Client: The target is an OmpR/PhoB-type domain-containing protein from Pseudomonas.

Target sequence: MNSAIDHSPSESFMFDRWRLQSDGTLMHAGRVVHVPPKELCVLRLLLGSAGLVVSKDQLLGAVWPGTDAAEESLTRCIYVLRKLLKEDRDFITTVYGQGYRFDCAVVGPAVRTELSNSI

Starting minibinder: GPPPKILIKTETVTIPPDMTLYVPMKFDTKNGEVPVRTKVTREDKDKDGKVKYKVTYKVQNPNGVKVKVELVKSRLDKDGNSVVTLKVTVTEQ

Computed backbone of the complex, before any changes:
């Protein structure tokens, strides 16, 4: 079940004028922006590996563990995230044949857990 | 042979105290896109009271290029945040 999780809050991130708080609250210019659960999981993983490509398989395995989730589910999450993060710039880049990359400077803790970026 | 093509990008970014900044850049080279992510961490001040920085970077798909990353300028703003300028040079081999 939740064997590896110790109930510690997730790390917080800041990028551009956005802040993702450790409790999962997304803020923009002091206002809360609602992020549905699966989209939030995808966003955290992309922010945790900002600047590096995260493969579709890594995202599917981490967000839909133990399921045979279709890539369509991930594509839908990315579409929703792009709509939520509108600010006349594209934070999330599709790297065709590979996965996705978060293309913005990110401020976070000095030590982060990153997903594997081997290609 | 032809001279090497040199691609340069700079970025000025702000780092709050006790935080790490991750700065992605991407370069369109003859052998495809080369992502370069620079990591900047503030360290303890030196003897003269100046903030020191640890600068590291990671490169994806680096075939046919040489990458150089420099912190070329830094200052503290009035709120104690670091304002740093990074220069990343990608040279096609």
């Amino acid at each position: 079940m939740n064997s590896a999780i110790d109930h510690s809050p997730s790390e917080s991130f800041m990028f551009d004028r956005w802040r993702l708080q450790s409790d999962g609250t997304l803020m923009h210019a002091g206002r809360v922006v609602h992020v549905p659960p699966k989209e939030l999981c995808v966003l955290r993983l992309l922010l945790g590996s900002a600047g590096l490509v995260v493969s579709k398989d890594q995202l599917l395995g981490a967000v839909w563990p133990g399921t045979d989730a279709a890539e369509e589910s991930l594509t839908r999450c990315i579409y929703v995230l792009r709509k939520l993060l509108k600010e006349d710039r594209d934070f999330i880049t599709t790297v065709y044949g590979q996965g996705y990359r978060f293309d913005c400077a990110v401020v976070g803790p000095a030590v982060r857990t990153e997903l594997s970026n081997s290609i | 042979g032809p001279p090497p093509k040199i691609l340069i990008k700079t970025e000025t970014v702000t780092i709050p105290p006790d935080m790490t900044l991750y700065v992605p850049m991407k370069f369109d080279t003859k052998n495809g896109e080369v992502p370069v992510r620079t990591k900047v961490t503030r360290e303890d001040k030196d003897k003269d009271g100046k903030v020191k920085y640890k600068v590291t970077y990671k490169v994806q798909n680096p075939n046919g290029v040489k990458v150089k990353v420099e912190l070329v300028k830094s200052r503290l703003d009035k709120d104690g945040n670091s304002v740093v300028t990074l220069k990343v040079t990608v040279t096609e081999q």

Consultant: All structures and binding effects discussed here are computed predictions, not measurements.

Client: In the first trial, does E43G leave binding intact?

Consultant: No, it is predicted to impair binding. The binder's Glu43, on strand 3, has no lasting contact with the target, and the glycine variant cannot be placed reliably, so contacts do not explain the loss. Glycine may destabilize the strand. The starting design remains the parent, the design that swaps are made on.

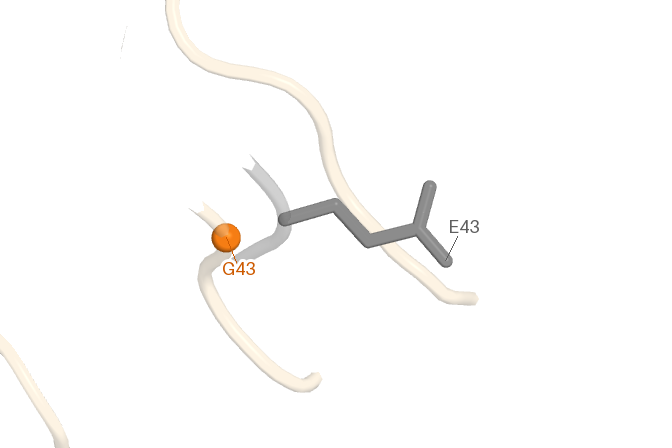
E43G, with no target residue near enough to draw; close-ups show the old side chain in gray, the new one in orange and target residues in blue. In every panel, a dashed line is a polar contact in that particular model; the description keeps to bonds found in a majority of the models.

Client: True or false: P16M, M19I and L21I together make a weaker binder.

Consultant: True, predicted binding is far weaker, so the parent stays. The binder's loop residue Pro16 rests against target Val107. On binder strand 2, Met19 meets target Val107 and Gly108, while Leu21 grazes target Ala105 through Val107. The variant has no dependable binding position, and no one swap can be blamed.

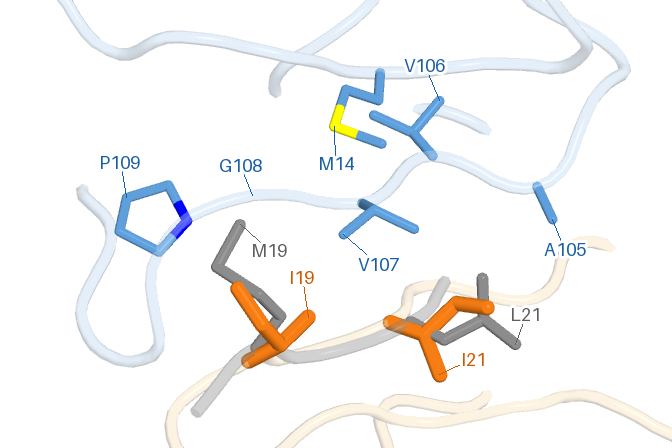
M19I and L21I, with target Met14 and Ala105 through Pro109.

Client: Can you tell me whether T20Q with L21F improves or worsens binding?

Consultant: It greatly worsens predicted binding and is dropped. The binder's Thr20 forms a backbone hydrogen bond with target Gly108, as paired strands do. Two larger side chains might disturb that pairing, but the modelled complex is too uncertain to show it.

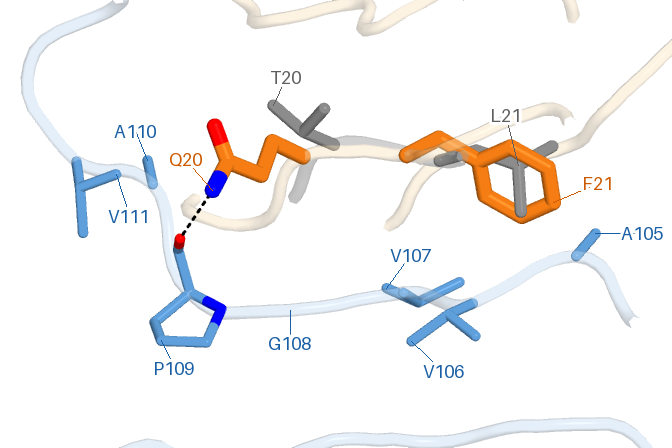
T20Q and L21F, with target Ala105 through Val111.

Client: Would the variant with L21M and K58R bind less well than the parent?

Consultant: Yes, it is expected to bind less well, so neither swap is kept. Binder Met21 sits against target Ala105, Val106 and Val107, which leucine only brushes. On strand 4, however, binder Lys58 lies against target Leu52, and arginine loses that contact. The loss may outweigh the gain, though the swaps are not tested separately.

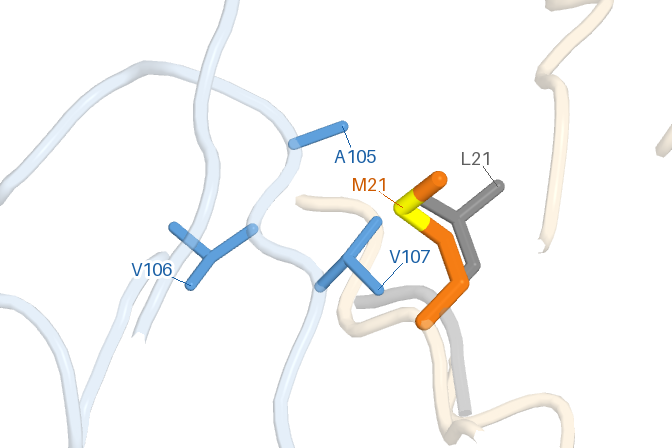
L21M, with target Ala105, Val106 and Val107.

Client: Do M19L, E33A and N61Q leave binding intact?

Consultant: No, they impair predicted binding, and the parent stands. They alter binder Met19 beside target Val107 and Gly108, remove the charge that pairs strand 3's Glu33 with target Arg101, and lengthen the binder's loop residue Asn61, which skims target Gln98. With no reliable complex for the variant, the cause stays open.

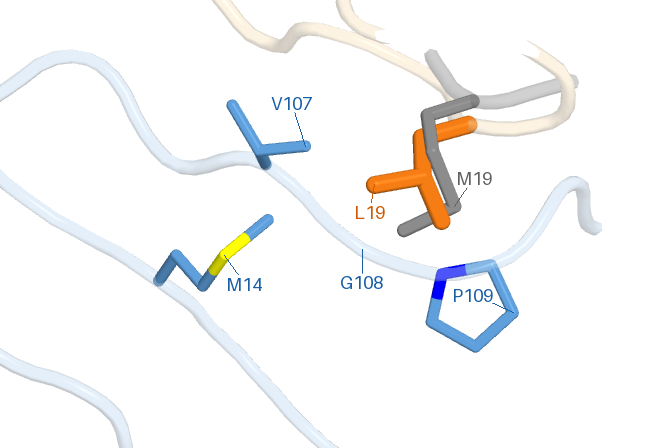
M19L, with target Met14, Val107, Gly108 and Pro109.

Client: True or false: combining L21P, Y22F and Q60Y weakens binding.

Consultant: True, computed binding is much weaker, and the swaps are discarded. Binder Tyr22 pairs its backbone with target Val106 and hydrogen-bonds to target Arg112. Binder Gln60, on strand 4, nestles against target Leu52 and Val53 and hydrogen-bonds to the latter's backbone. The variant finds no convincing fit. Proline could distort strand 2, phenylalanine lacks tyrosine's hydroxyl, and tyrosine replaces glutamine's amide with a bulky ring, so any of them could contribute.

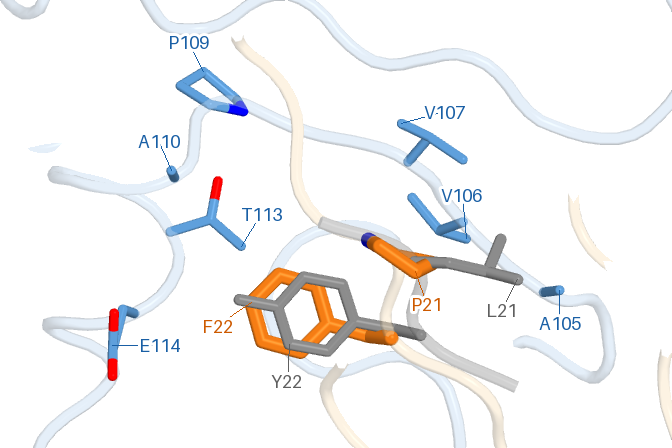
Y22F and L21P, with target residues including Ala105, Val106 and Val107.

Client: Does T14I with P24Y improve or worsen binding?

Consultant: It worsens predicted binding sharply, so the parent is unchanged. Binder Thr14, on strand 1, hardly reaches target Val107, whereas binder Pro24, on strand 2, fits against target Gly51, Asp103, Cys104 and Ala105. Tyrosine may be too large there, but the variant's placement is uncertain and T14I could also matter.

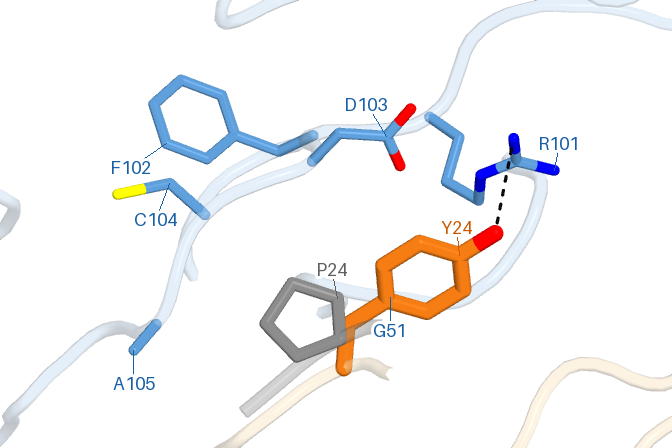
P24Y, with target Gly51 and Arg101 through Ala105.

Client: Would the M19A variant bind less well than the parent?

Consultant: No, it is predicted to bind about as well, though it is not adopted. Binder Ala19 only skims target Val107 through Ala110. Elsewhere, binder Leu21 settles against target Val107, and binder Arg37 gains contact with target Ala50 while losing its salt bridge to target Glu114. Methionine's bulk appears dispensable.

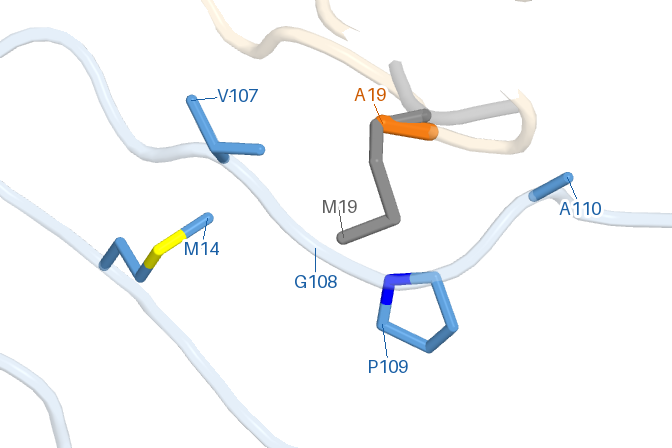
M19A, with target Met14 and Val107 through Ala110.

Client: Do K26R, R37Q and S74D leave binding intact?

Consultant: Yes, and they improve predicted binding. On strand 2, binder Lys26 sits near target Arg101, another positive charge. Arg26 is still near it, but now lies against it and forms a salt bridge with target Asp103. On strand 3, binder Arg37 contacts target Gly51, Leu52 and Glu114, close to the like-charged target Arg112. Neutral Gln37 gives up the salt bridge, avoids that repulsion, keeps the Leu52 contact and hydrogen-bonds to the backbone of target Ala50.

Binder position 74, on strand 5, makes no lasting contact either way, and binder Pro16 and Pro24 lose touch with target Val107 and Asp103, respectively. The new polar contacts plausibly explain the gain, but no swap earns the credit alone. This variant becomes the parent.

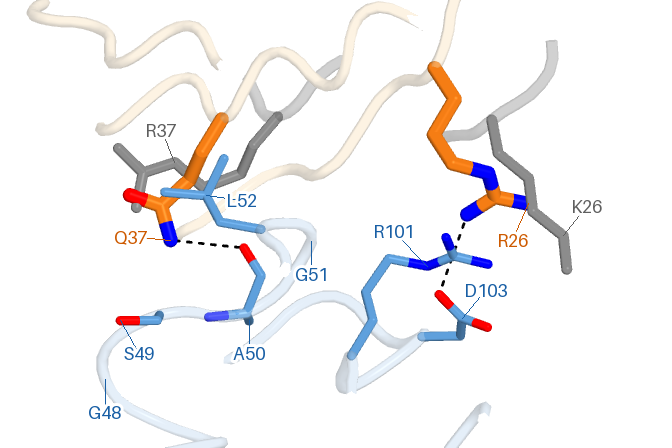
R37Q and K26R, with target Gly48 through Leu52, Arg101 and Asp103.

Client: True or false: L21V, E33L and Q37E make this parent a weaker binder.

Consultant: True, it is predicted to be far weaker, and all three are dropped. Binder Val21 retains contact with target Val107, while Leu33 loses the salt bridge to target Arg101. Binder Glu37 keeps glutamine's contacts, fits more closely against target Ala50 and adds a salt bridge to target Arg112. Binder Pro16 also regains target Val107. These contacts do not explain so large a decline.

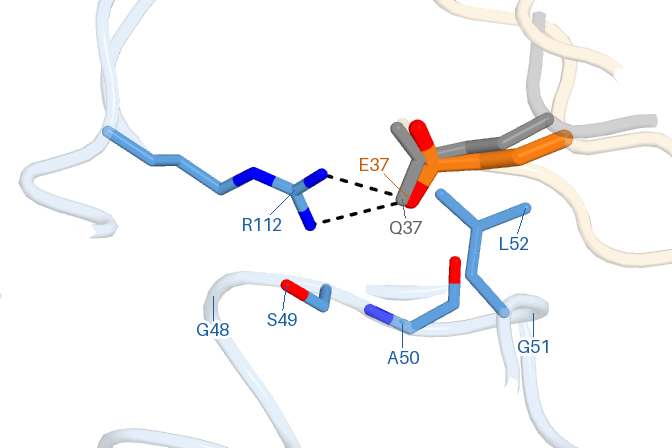
Q37E, with target Gly48 through Leu52 and Arg112.

Client: Can you tell me whether P24H improves or worsens binding?

Consultant: It worsens modelled binding greatly, so proline stays. Binder Pro24 tucks against target Gly51, Cys104 and Ala105, and with histidine no trustworthy complex emerges. Together with the earlier tyrosine variant, this single swap suggests that the spot has little room for an aromatic ring.

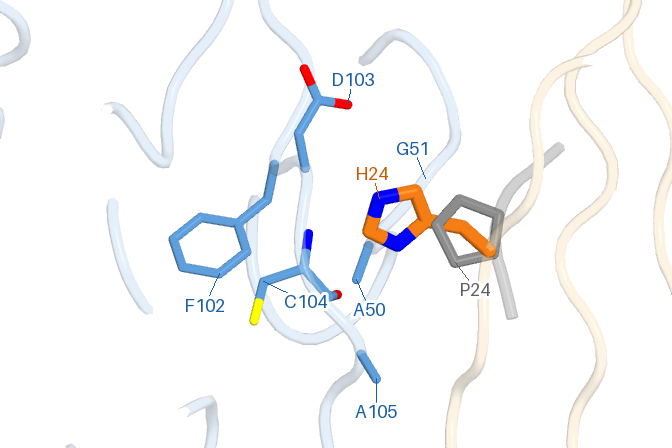
P24H, with target Ala50, Gly51 and Phe102 through Ala105.

Client: Would the D18Y variant bind less well than the parent?

Consultant: No, it is expected to bind about as well. The binder's loop residue Asp18 forms a salt bridge with target Arg112, whereas tyrosine makes no persistent contact. That bridge seems to add little, perhaps because water competes for both charges. The parent keeps Asp18.

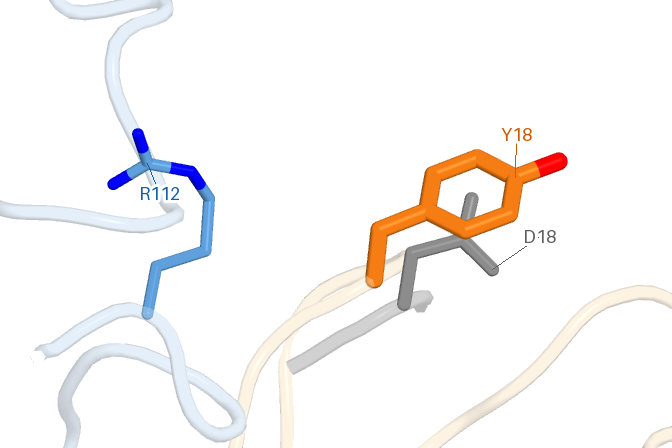
D18Y, with target Arg112.

Client: Does Q60E leave binding intact?

Consultant: No, it severely impairs predicted binding and is rejected. Binder Gln60 lies against target Leu52 and Val53 and hydrogen-bonds to the Val53 backbone. Glutamate has nearly the same shape, but its charged side chain cannot donate a hydrogen bond and is costly to bury beside nonpolar residues. That is a likely reason, though the variant has no clear bound arrangement to inspect.

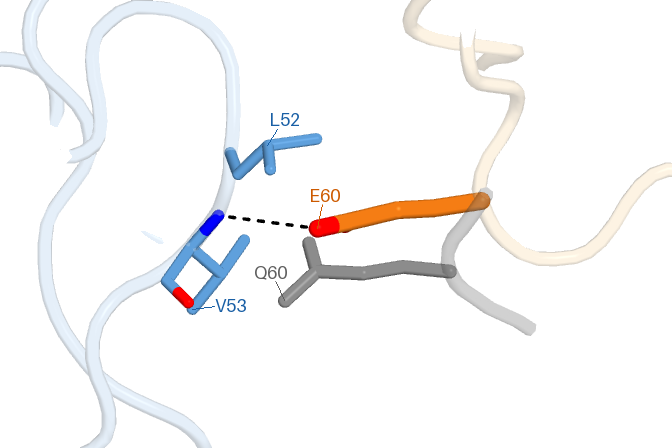
Q60E, with target Leu52 and Val53.

Client: True or false: T20S with E33S makes a weaker binder.

Consultant: False, it is predicted to be stronger and becomes the parent. Binder Ser20 preserves threonine's backbone hydrogen bond with target Gly108, while binder Ser33 gives up the salt bridge to target Arg101. The contacts do not reveal why this helps or which swap is responsible, but that bridge appears unnecessary.

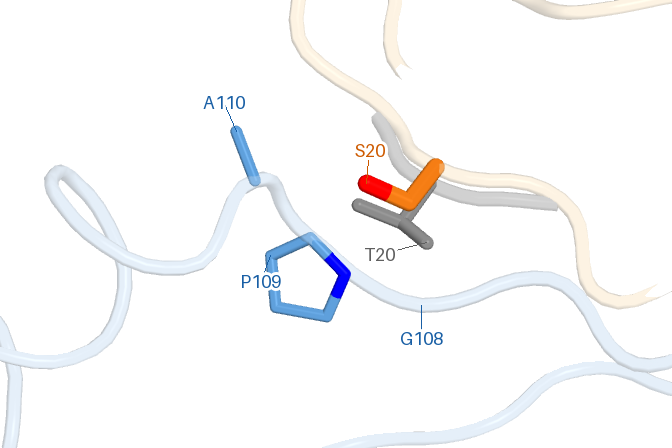
T20S, with target Gly108, Pro109 and Ala110.

Client: Does R26K with Q60E improve or worsen binding?

Consultant: It makes computed binding much worse, so neither carries forward. The swaps affect binder Arg26, which engages target Arg101 and Asp103, and binder Gln60, which engages target Leu52 and Val53. The variant cannot be positioned with confidence. Q60E alone is very damaging in the previous parent and could suffice here, so this says little about lysine.

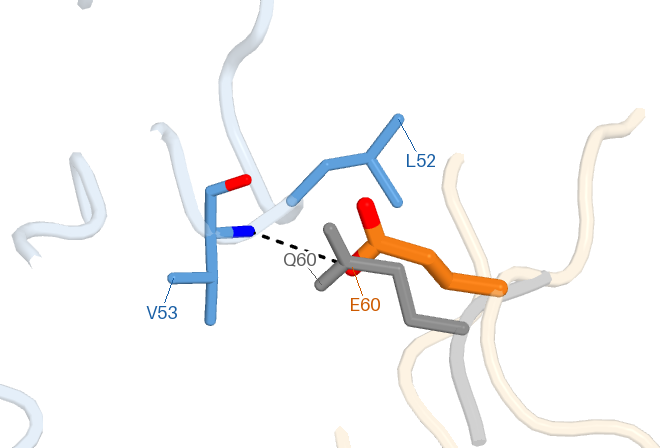
Q60E, beside target Leu52 and Val53.

Client: Would the M19S variant bind less well than the parent?

Consultant: No, it is predicted to bind far better, and the swap is kept. Binder Met19 rests on target Val107, whereas serine only brushes target Val107 through Ala110, so its own contacts do not explain the gain. A small polar residue may help the neighboring backbone settle against the target. Size alone seems insufficient, since alanine is neutral, although in an earlier parent.

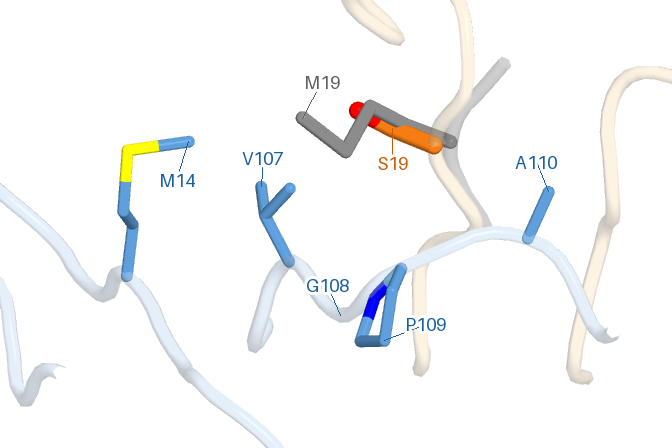
M19S, with target Met14 and Val107 through Ala110.

Client: Which design is best overall?

Consultant: The one carrying M19S, T20S, K26R, E33S, R37Q and S74D. It is predicted to bind far better than the start, with a confidently modelled interface.

Final sequence: GPPPKILIKTETVTIPPDSSLYVPMRFDTKNGSVPVQTKVTREDKDKDGKVKYKVTYKVQNPNGVKVKVELVKDRLDKDGNSVVTLKVTVTEQ

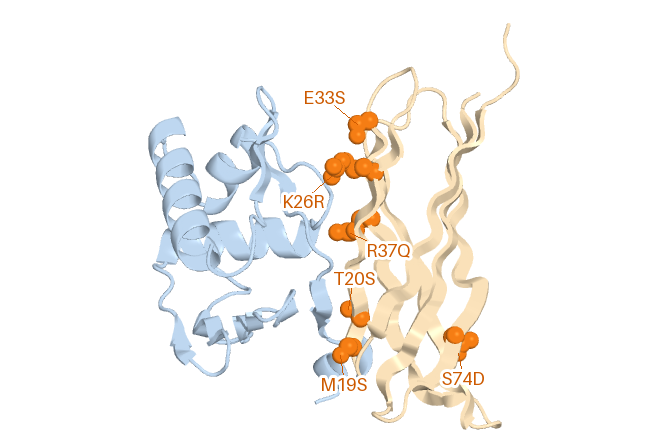
The whole final complex, with the target in pale blue, the binder in pale orange and side chains that differ from the start as orange spheres.

Client: What does this target want from a binder?

Consultant: The predictions favor backbone pairing along binder strand 2 and the loop before it, with binder Tyr22, Ser20 and Asp18 bonding to target Val106, Gly108 and Ala110, respectively. In the final design, Ser20 also hydrogen-bonds to the backbone of target Gly108 and Pro109, and Tyr22 to target Glu11. Small, polar serine is preferred at binder position 19. Binder Pro16 and Leu21 cover target Val107, Thr41 meets target Ala110, and compact Pro24 fits against target Gly51, Cys104 and Ala105.

Around target Leu52, they favor binder Lys58 and the neutral amides of Gln37 and Gln60, which bond to the backbone of target Ala50 and Val53. Binder Arg26 supplies a positive partner for target Asp103, while the salt bridges from binder positions 18 and 33 look dispensable.

In the binder, the predictions argue against aromatic rings at 24, a negative charge at 60 and glycine at 43. Leu21 is also best left alone, since every variant replacing it fares worse, although always alongside other swaps.